The target is a two-component transcriptional regulator of the LuxR family, from Burkholderiaceae. The site considered here is a largely nonpolar surface formed by helices and an adjoining loop.

Target sequence: MNSRKILLLSRPKHRIKVVLLDDHPIVALGVATYLRDFADFEVGAMVSTADELLAQIEQGGYDVALVDFYLPDDRVDGAAFIRRLRASAPELVIVVLSAARAADAECLCHRAGANAFLEKATPLPLIAEVVRGAVGAPRKFFAVRGGRIETIVPLPREDTLSSAEVEILRYIAEGLSVSQTAARLRRSKKTVSTHKRSAMRKLQVSDDLGLALYLKEKFRA

Starting binder, a helical minibinder of 87 residues: RRRLPRRMYRRARRDYRKANRLFGRQFAEQYEREAEELESEEERERAFRAEAKAFKRFSKKYFKSIIEYYPENYDRILEEMEEERRR

The two are predicted to dock like this:
């Protein structure tokens, strides 16, 4: 007895309903063909533009969007689109497919609210397993490394930062140094540095590059 | 019956062949991963035949889905072909 199908034979009430966004439909058709072979999936639509995806999501009923990160537009717009999609559909599982592995793109997608980041070359069985996993654990972030599914601890919410930490990060996002921030806030340099480090620990960023990526995304100036 | 113009059908076959090679490699990789945990040659051979059969089944469904999709999305696909010609 196939253990994956035992639960489906006990009459699941809902299938995982998927919408695919890809501007080159041949790959999306392959993914859709594969998923349709399983009773726990329903592929409801395949669309080629961001606007078409948003329209599908607004109709409701979707559990998962499989989204091509590098649409024909500017690559930076991929993360912005994911933020818009998350804002429109707080509960939607967002799985990003990308033509190439890029650590900065994965990080941007994670912070924008995606639930997973996969290369398009990811084997179809692993794509299906990631989708199932993300639906079952929507607070985790999923990736595939070395042919294995890995999960990452969820990002802390901004509401875990103290007001002092938020205040300091705003000035740093405007381009001020720790020294300039200290002068503006009339605080010691040591106090500002300590708060910056505390904020970085809470955001799970380890260096100034990671912080800069977070601040660029969060405070889009 | 003959819903596809010849140029679109040739495009569909080309796209299918290119993508099907990618998916064929994915099925082979899946076999390799599953075979690593098998202890006997008999089990490995059963797994190989199962994966080959699964790929054949997928490939037939996949080609069918392309042939069904292209006519339903004729205007979009034609526009893409014309944009590619301009490059």
């Amino acid at each position: 007895m196939n253990s994956r199908k035992i639960l489906l034979l006990s009459r699941p009430k809902h299938r995982i309903k998927v919408v695919l966004l890809d501007d080159h439909p041949i790959v999306a058709l392959g993914v859709a063909t594969y998923l349709r072979d399983f009773a726990d999936f329903e592929v409801g639509a395949m669309v080629s533009t961001a606007d078409e995806l948003l329209a599908q999501i607004e109709q409701g009923g979707y559990d998962v969007a499989l989204v091509d990160f590098y649409l024909p537009d500017d690559r930076v717009d991929g993360a912005a689109f994911i933020r818009r999609l998350r804002a429109s559909a707080p509960e939607l599982v967002i799985v990003v497919l990308s033509a190439a592995r890029a650590a900065d793109a994965e990080c941007l997608c994670h912070r924008a609210g995606a639930n997973a980041f996969l290369e398009k070359a990811t084997p179809l069985p692993l794509i299906a397993e990631v989708v199932r996993g993300a639906v079952g654990a929507p607070r985790k972030f999923f990736a595939v490394r070395g042919g294995r599914i890995e999960t990452i601890v969820p990002l802390p919410r901004e509401d875990t930062l103290s007001s002092a930490e938020v205040e300091i990060l705003r000035y740093i996002a405007e381009g001020l140094s720790v020294s300039q921030t200290a002068a503006r806030l009339r605080r010691s340099k040591k106090t500002v540095s300590t708060h910056k480090r505390s904020a970085m620990r809470k955001l799970q960023v380890s260096d100034d590059l990671g912080l800069a990526l977070y601040l660029k995304e969060k405070f889009r100036a | 019956r003959r819903r596809l113009p010849r140029r679109m059908y040739r495009r569909a076959r080309r796209d299918y062949r290119k993508a099907n090679r990618l998916f064929g490699r994915q099925f082979a990789e899946q076999y390799e991963r599953e075979a690593e945990e098998l202890e006997s040659e008999e089990e490995r051979e059963r797994a190989f035949r199962a994966e080959a059969k699964a790929f054949k089944r997928f490939s037939k469904k996949y080609f069918k889905s392309i042939i069904e999709y292209y006519p339903e999305n004729y205007d979009r696909i034609l526009e893409e072909m014309e944009e590619e010609r301009r490059r």

At the start, the binder's F23 in helix 1 and F58 in helix 2 both rest on the target's G30 and L124. Binder residues Y62, I66 and Y69 cover a neighboring patch formed by target P25, I26 and L29. Among the polar contacts, binder Q26 hydrogen-bonds to the backbone of target A121, while binder R57 and K61 form salt bridges with target D37.

All structures and outcomes here are computed predictions, not measurements. Each step makes one or more replacements in the running best, which is initially the starting binder.

## Step 1: D15E, F23Y, I66V, R76V

For the binder carrying D15E, F23Y, I66V and R76V, predicted association is disfavored relative to the running best. Y23 keeps the phenylalanine's packing and adds a hydrogen bond to the backbone of target I26. However, E15 only grazes that isoleucine, the shorter V66 leaves it, and V76 gives up the arginine's hydrogen bond and packing with target S48. These losses may outweigh the new bond, and the set is dropped.

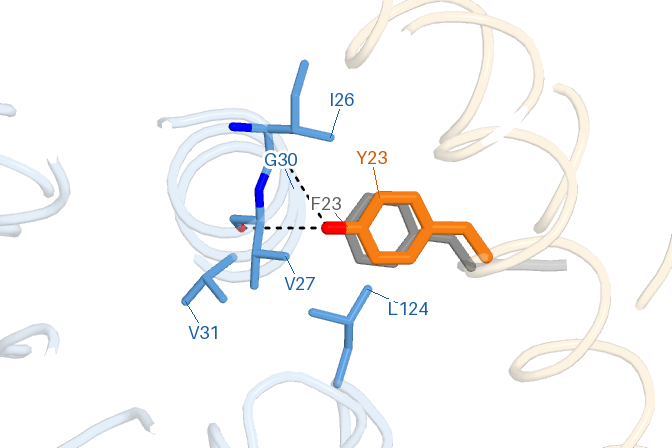
F23Y near target I26, G30 and L124, with the old side chain in gray, the new one in orange and target residues in blue. The close-ups each come from a single predicted structure, whose polar contacts are dashed; the discussion ignores those that don't recur across predictions.

## Step 2: D15L, Q26K, R57K, K61H

In the D15L, Q26K, R57K and K61H variant, modelled binding is far weaker than in the running best. The original residues touch target I26, the loop at A121 and, through both salt bridges, D37. The variant has no reliable placement on the target, so its contacts are unknown and no single replacement can be blamed.

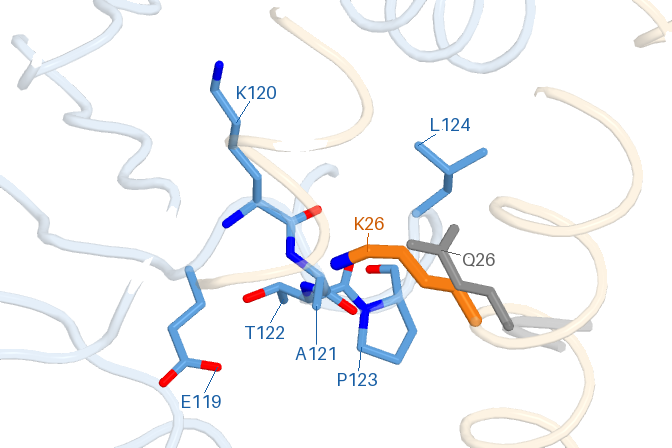
Q26K, overlaid on the earlier pose, beside target A121, T122 and P123.

## Step 3: Q26I, E29K, R33K, E80I

Here Q26I, E29K, R33K and E80I sharply lower predicted binding, and no dependable bound arrangement emerges. Of the residues replaced, only Q26 has substantial contacts, with target A121 and P123. Isoleucine's side chain cannot hydrogen-bond, which makes Q26I a suspect, although the binder's charge also changes.

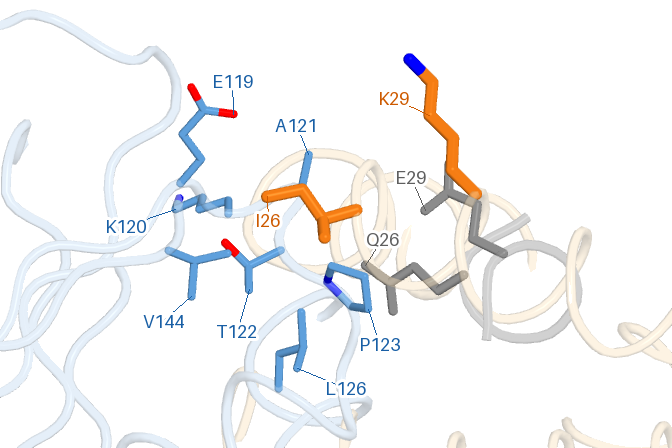
Q26I and E29K, overlaid on the earlier pose, near target K120, A121 and P123.

## Step 4: Q26L, K61N, I66T, Y69V

The calculations indicate that Q26L, K61N, I66T and Y69V strongly disfavor complex formation. The binder's position becomes uncertain. The set removes the amide that bonds to target A121 and a charge that pairs with target D37, and it shrinks the side chains covering the target's nonpolar patch. Any of these could contribute.

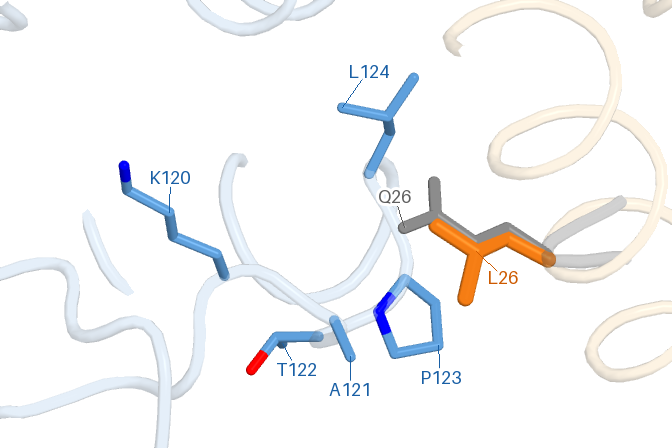
Q26L, superimposed on the earlier pose, beside target A121, P123 and L124.

## Step 5: Q26W

The Q26W variant is set against the running best, and its predicted binding is far inferior. This replacement alone leaves the binder without a credible docking position. Glutamine lies against target P123 while bonding to the A121 backbone, and a bulky, rigid indole probably cannot do both. The earlier sets containing lysine, isoleucine or leucine here are consistent with a need for that slim amide.

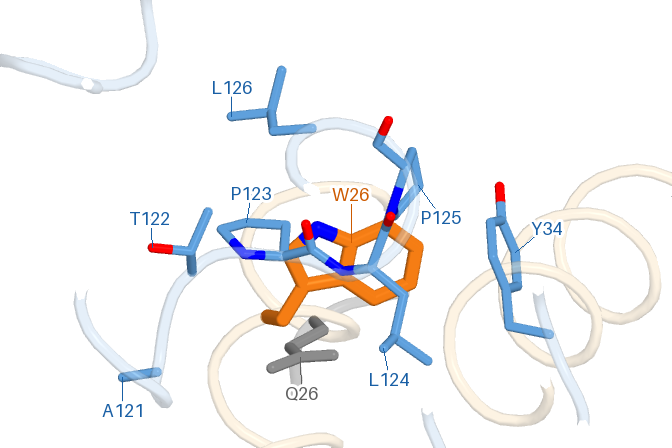
Q26W, overlaid on the earlier pose, near target A121, P123 and L124.

## Step 6: F23N

Checked in silico, F23N looks like a major downgrade. Phenylalanine covers target G30 and L124, whereas the asparagine variant finds no well-defined pose. Because glycine has no side chain, it leaves a hollow on a helix that a ring can fill, and a small polar group is probably a poor substitute. The starting binder is still the running best.

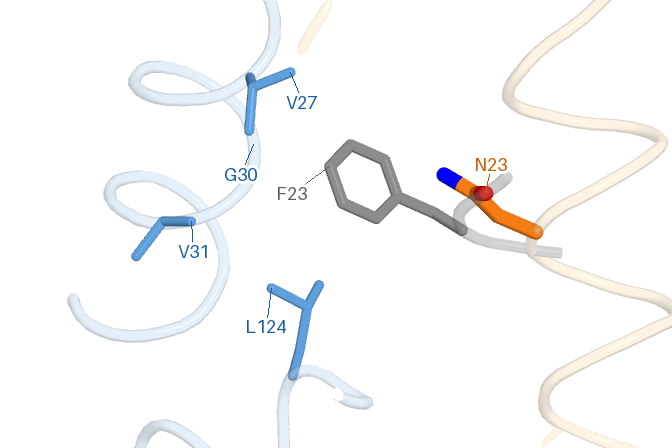
F23N, superimposed on the earlier pose, facing target V27, G30 and L124.

## Step 7: P71Q

For the binder carrying P71Q, predicted association is favored over the running best. Neither residue has a lasting contact with the target, so contacts do not explain the gain. Proline lacks the backbone NH used in helical hydrogen bonding, and glutamine may make this part of helix 2 more regular. P71Q is carried forward.

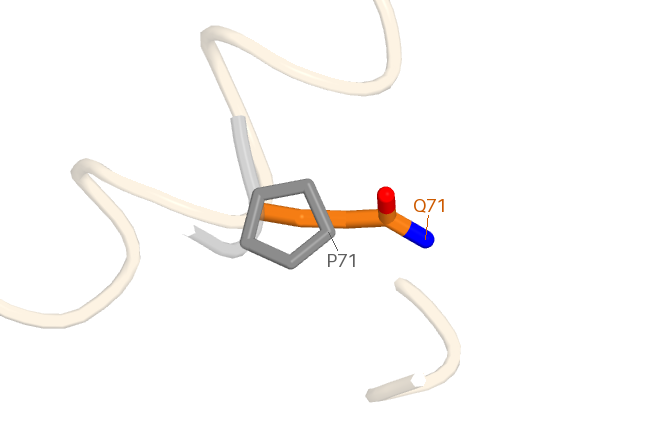
P71Q on the binder, with no target residue close enough to be drawn.

## Step 8: Y70I

In the Y70I variant, computed binding is much weaker than in the running best. Y70 only brushes target I26, yet without it the binder cannot be placed reliably. So light a contact hardly accounts for the result. The ring may instead support the binder's own structure, and the tyrosine stays.

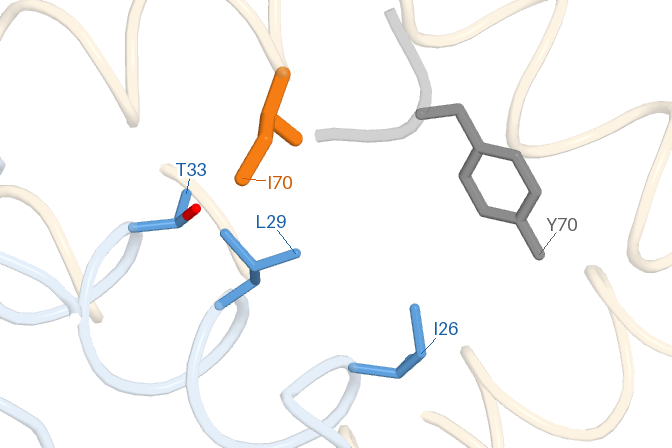
Y70I, overlaid on the earlier pose, near target I26, L29 and T33.

## Step 9: S65A

Here S65A raises predicted binding. Serine hydrogen-bonds to target T33, while alanine makes only light contact with target L29 and T33. Alanine favors helices and has no hydroxyl to strip of water, which may more than repay the lost bond. S65A joins P71Q in the running best.

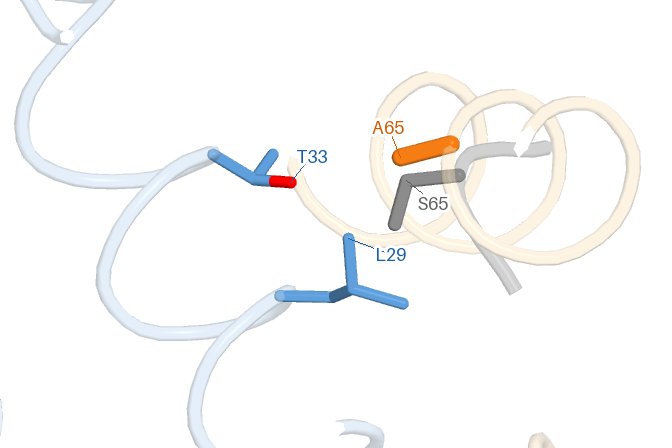
S65A beside target L29 and T33.

## Step 10: Q30Y

The calculations indicate that Q30Y is roughly neutral toward complex formation. Glutamine skims target P125, whereas tyrosine lies against target P123, P125 and L126. Binder Y31 also gains packing with target P125, as do binder A65 and I66 with target L29. Meanwhile, binder Q26 loses a hydrogen bond it makes to the target's L124 backbone in the running best. Gains and loss may cancel, and the replacement is not kept at this step.

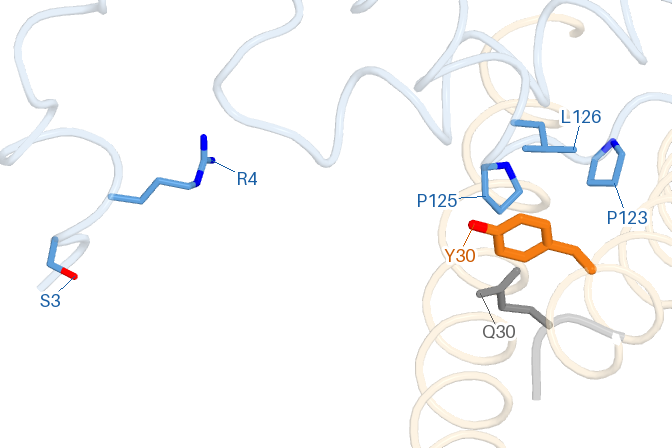
Q30Y next to target P123, P125 and L126.

## Step 11: D15P, F27I, R57K, K61Y

Set against the running best, the D15P, F27I, R57K and K61Y variant is far inferior in predicted binding. Its pose is too uncertain to assign contacts. Proline replaces a residue resting on target I26 and may distort helix 1, while tyrosine cannot keep the salt bridge to target D37. The effects cannot be separated, and the set is discarded.

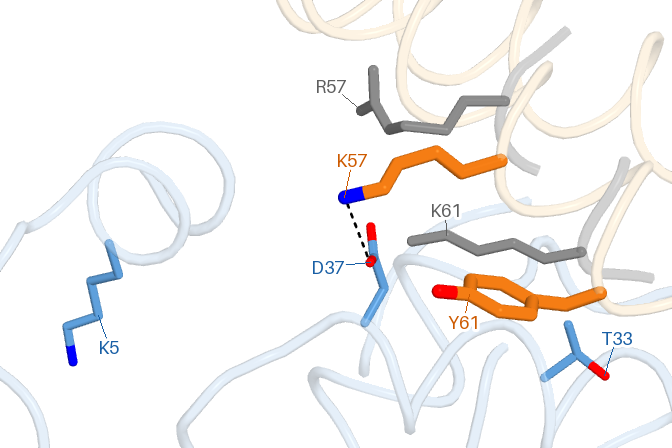
K61Y and R57K near target T33 and D37.

## Step 12: Y62Q

In silico, Y62Q looks like a large downgrade. Tyrosine packs against target L29 and G30 and bonds to the I26 backbone. Glutamine keeps only the L29 contact and bonds to target T33 instead. The binder shifts, so that its K18 meets target I26 while its I66 loses that contact. The ring appears to help seat helix 2, and Y62 is retained.

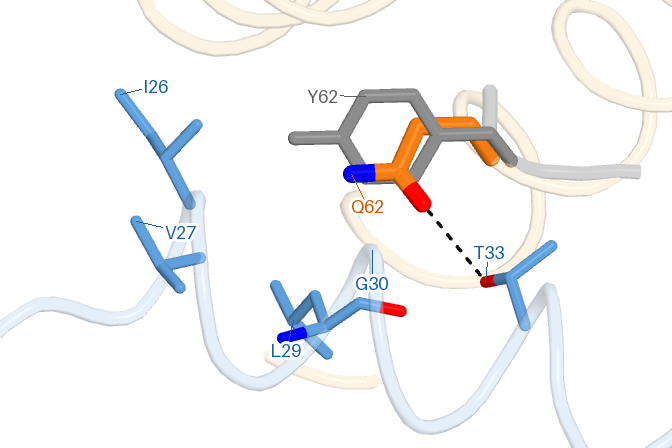
Y62Q among target I26, L29, G30 and T33.

## Step 13: F27I, F58I, Y62F, A65E

For the binder carrying F27I, F58I, Y62F and A65E, modelled association is strongly disfavored relative to the running best, with no trustworthy pose. F58 spans target G30, T33, Y34 and L124, a reach that isoleucine is unlikely to match. A65E also puts a charge where alanine approaches the target's nonpolar L29. Both are plausible causes, but neither is isolated, and nothing is kept.

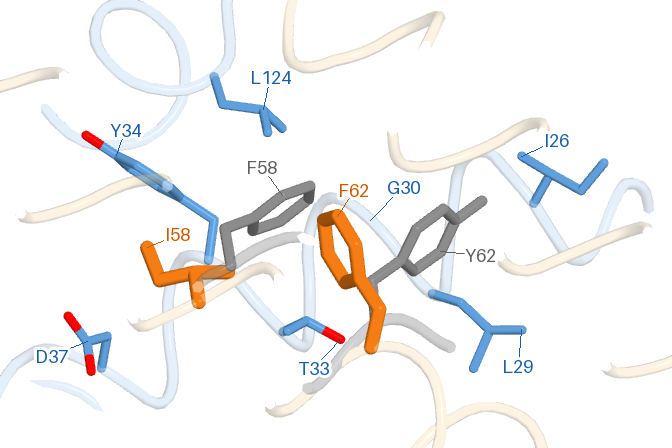
F58I and Y62F facing target L29, G30, T33, Y34 and L124.

## Step 14: K53R

In the K53R variant, binding is predicted to be about as strong as in the running best. Neither side chain engages the target consistently, and the positive charge is preserved, so the interface probably changes little. K53 stays.

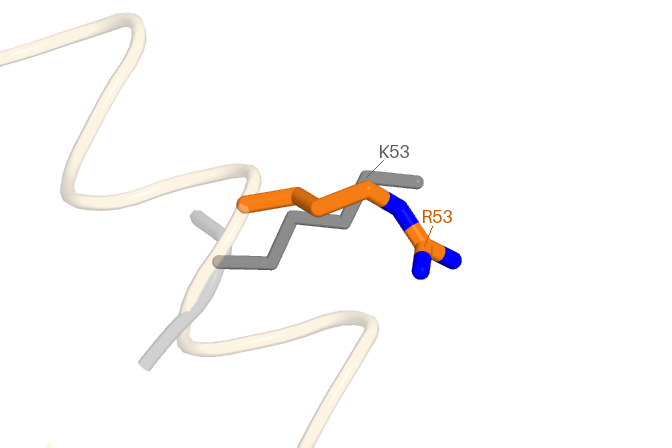
K53R on the binder, with no target residue near enough to show.

## Step 15: Y62W

Here Y62W greatly lowers computed binding. Tryptophan keeps the hydrogen bond to the target's I26 backbone and the packing with L29 and G30, and it adds packing with target I26 and T33. These contacts do not explain the loss. The larger ring may fit only with strain, a reminder that touching more of the target need not help. Y62 remains.

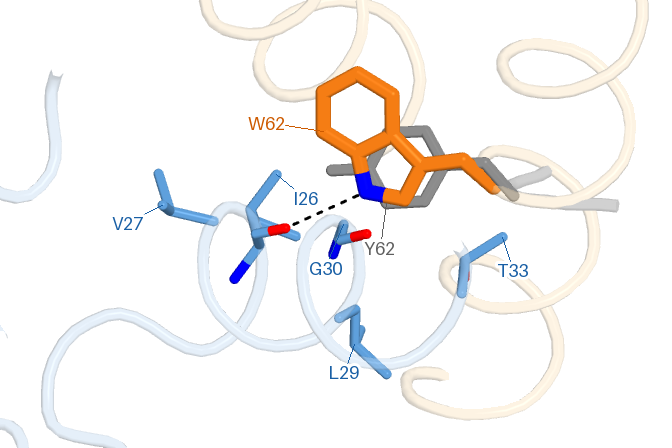
Y62W beside target I26, L29, G30 and T33.

## Step 16: F23S

The calculations indicate that F23S strongly disfavors complex formation. In the running best, F23 sits against target V27, G30 and L124, and serine holds none of these contacts. Binder Q26 also loses its bond to the target's L124 backbone, though it gains packing with T122. Together with F23N, this suggests that the position needs nonpolar bulk, and F23 is retained.

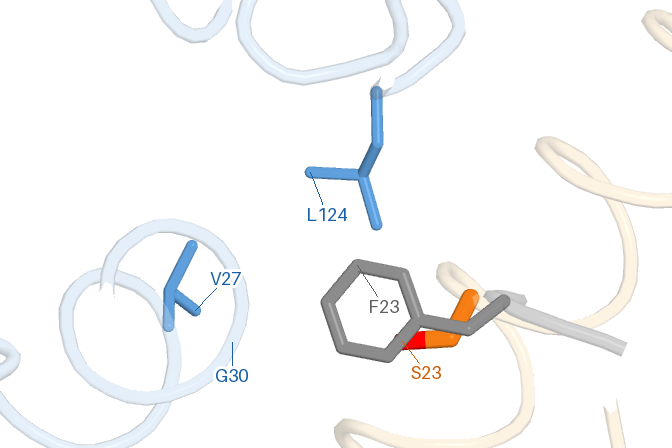
F23S facing target V27, G30 and L124.

## Step 17: L22M, Q30Y, R33L, K61L

The L22M, Q30Y, R33L and K61L variant is set against the running best, and its predicted binding is superior. From positions that had no lasting contact, M22 reaches target V27 and L33 reaches target G147. Y30 goes beyond glutamine's light touch to cover target P123, P125 and L126 and hydrogen-bond to E129. L61 trades the lysine's salt bridge with target D37 for packing against it.

Elsewhere, binder E37 gains a salt bridge with target R148, and binder R57 and A65 settle against target D37 and L29, respectively. The broader interface may explain the gain. Q30Y alone was neutral, so the credit belongs to the set, which is carried forward whole.

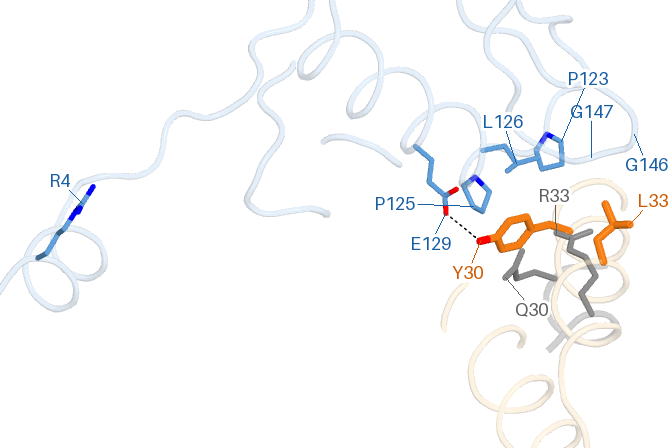
Q30Y and R33L near target P123, P125, L126, E129 and G147.

## Step 18: Y62F

Checked in silico, Y62F looks like a wash. Phenylalanine loses the hydrogen bond to the target's I26 backbone but packs against that residue, and it still covers target L29 and G30. Since glutamine and tryptophan both fared much worse, a ring of this size seems to matter more than the hydroxyl. The running best keeps Y62.

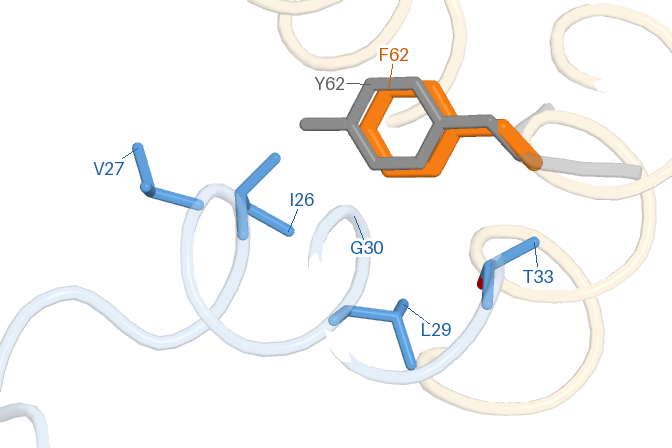
Y62F beside target I26, L29 and G30.

## The resulting design

The best design overall comes from step 17 and carries L22M, Q30Y, R33L, K61L, S65A and P71Q. It is predicted to bind far better than the starting binder, and its interface is modelled with confidence.

Final sequence: RRRLPRRMYRRARRDYRKANRMFGRQFAEYYELEAEELESEEERERAFRAEAKAFKRFSKLYFKAIIEYYQENYDRILEEMEEERRR

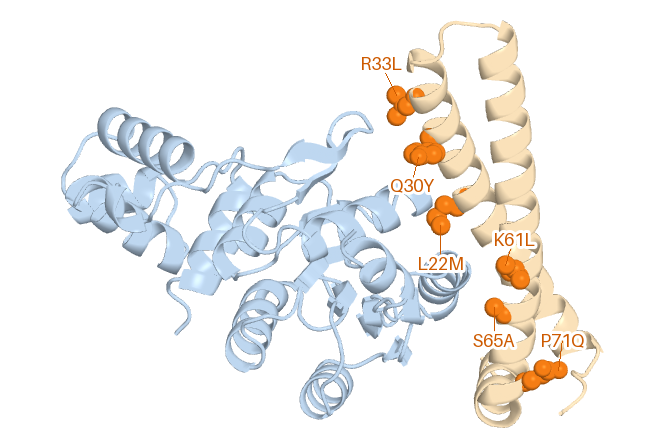
The whole final complex, with the target in pale blue, the binder in pale orange and side chains that differ from the start as orange spheres.

## What this target wants

The predictions favor an aromatic core over the target's L29, G30 and L124. On the binder, this means phenylalanine at 23, tyrosine or phenylalanine at 62 and, judging mainly from its contacts, phenylalanine at 58. They also favor glutamine at binder position 26 to meet the target's loop backbone, alanine over serine at 65, tyrosine over isoleucine at 70, and glutamine over proline at 71.

Around that core, binder M22, Y30, L33 and L61 are favored as a group, in a design where binder R57 and E37 pair with target D37 and R148. The predictions argue against small polar residues at binder position 23, glutamine or tryptophan at 62, and tryptophan at 26, where every set that removed the glutamine also fared poorly.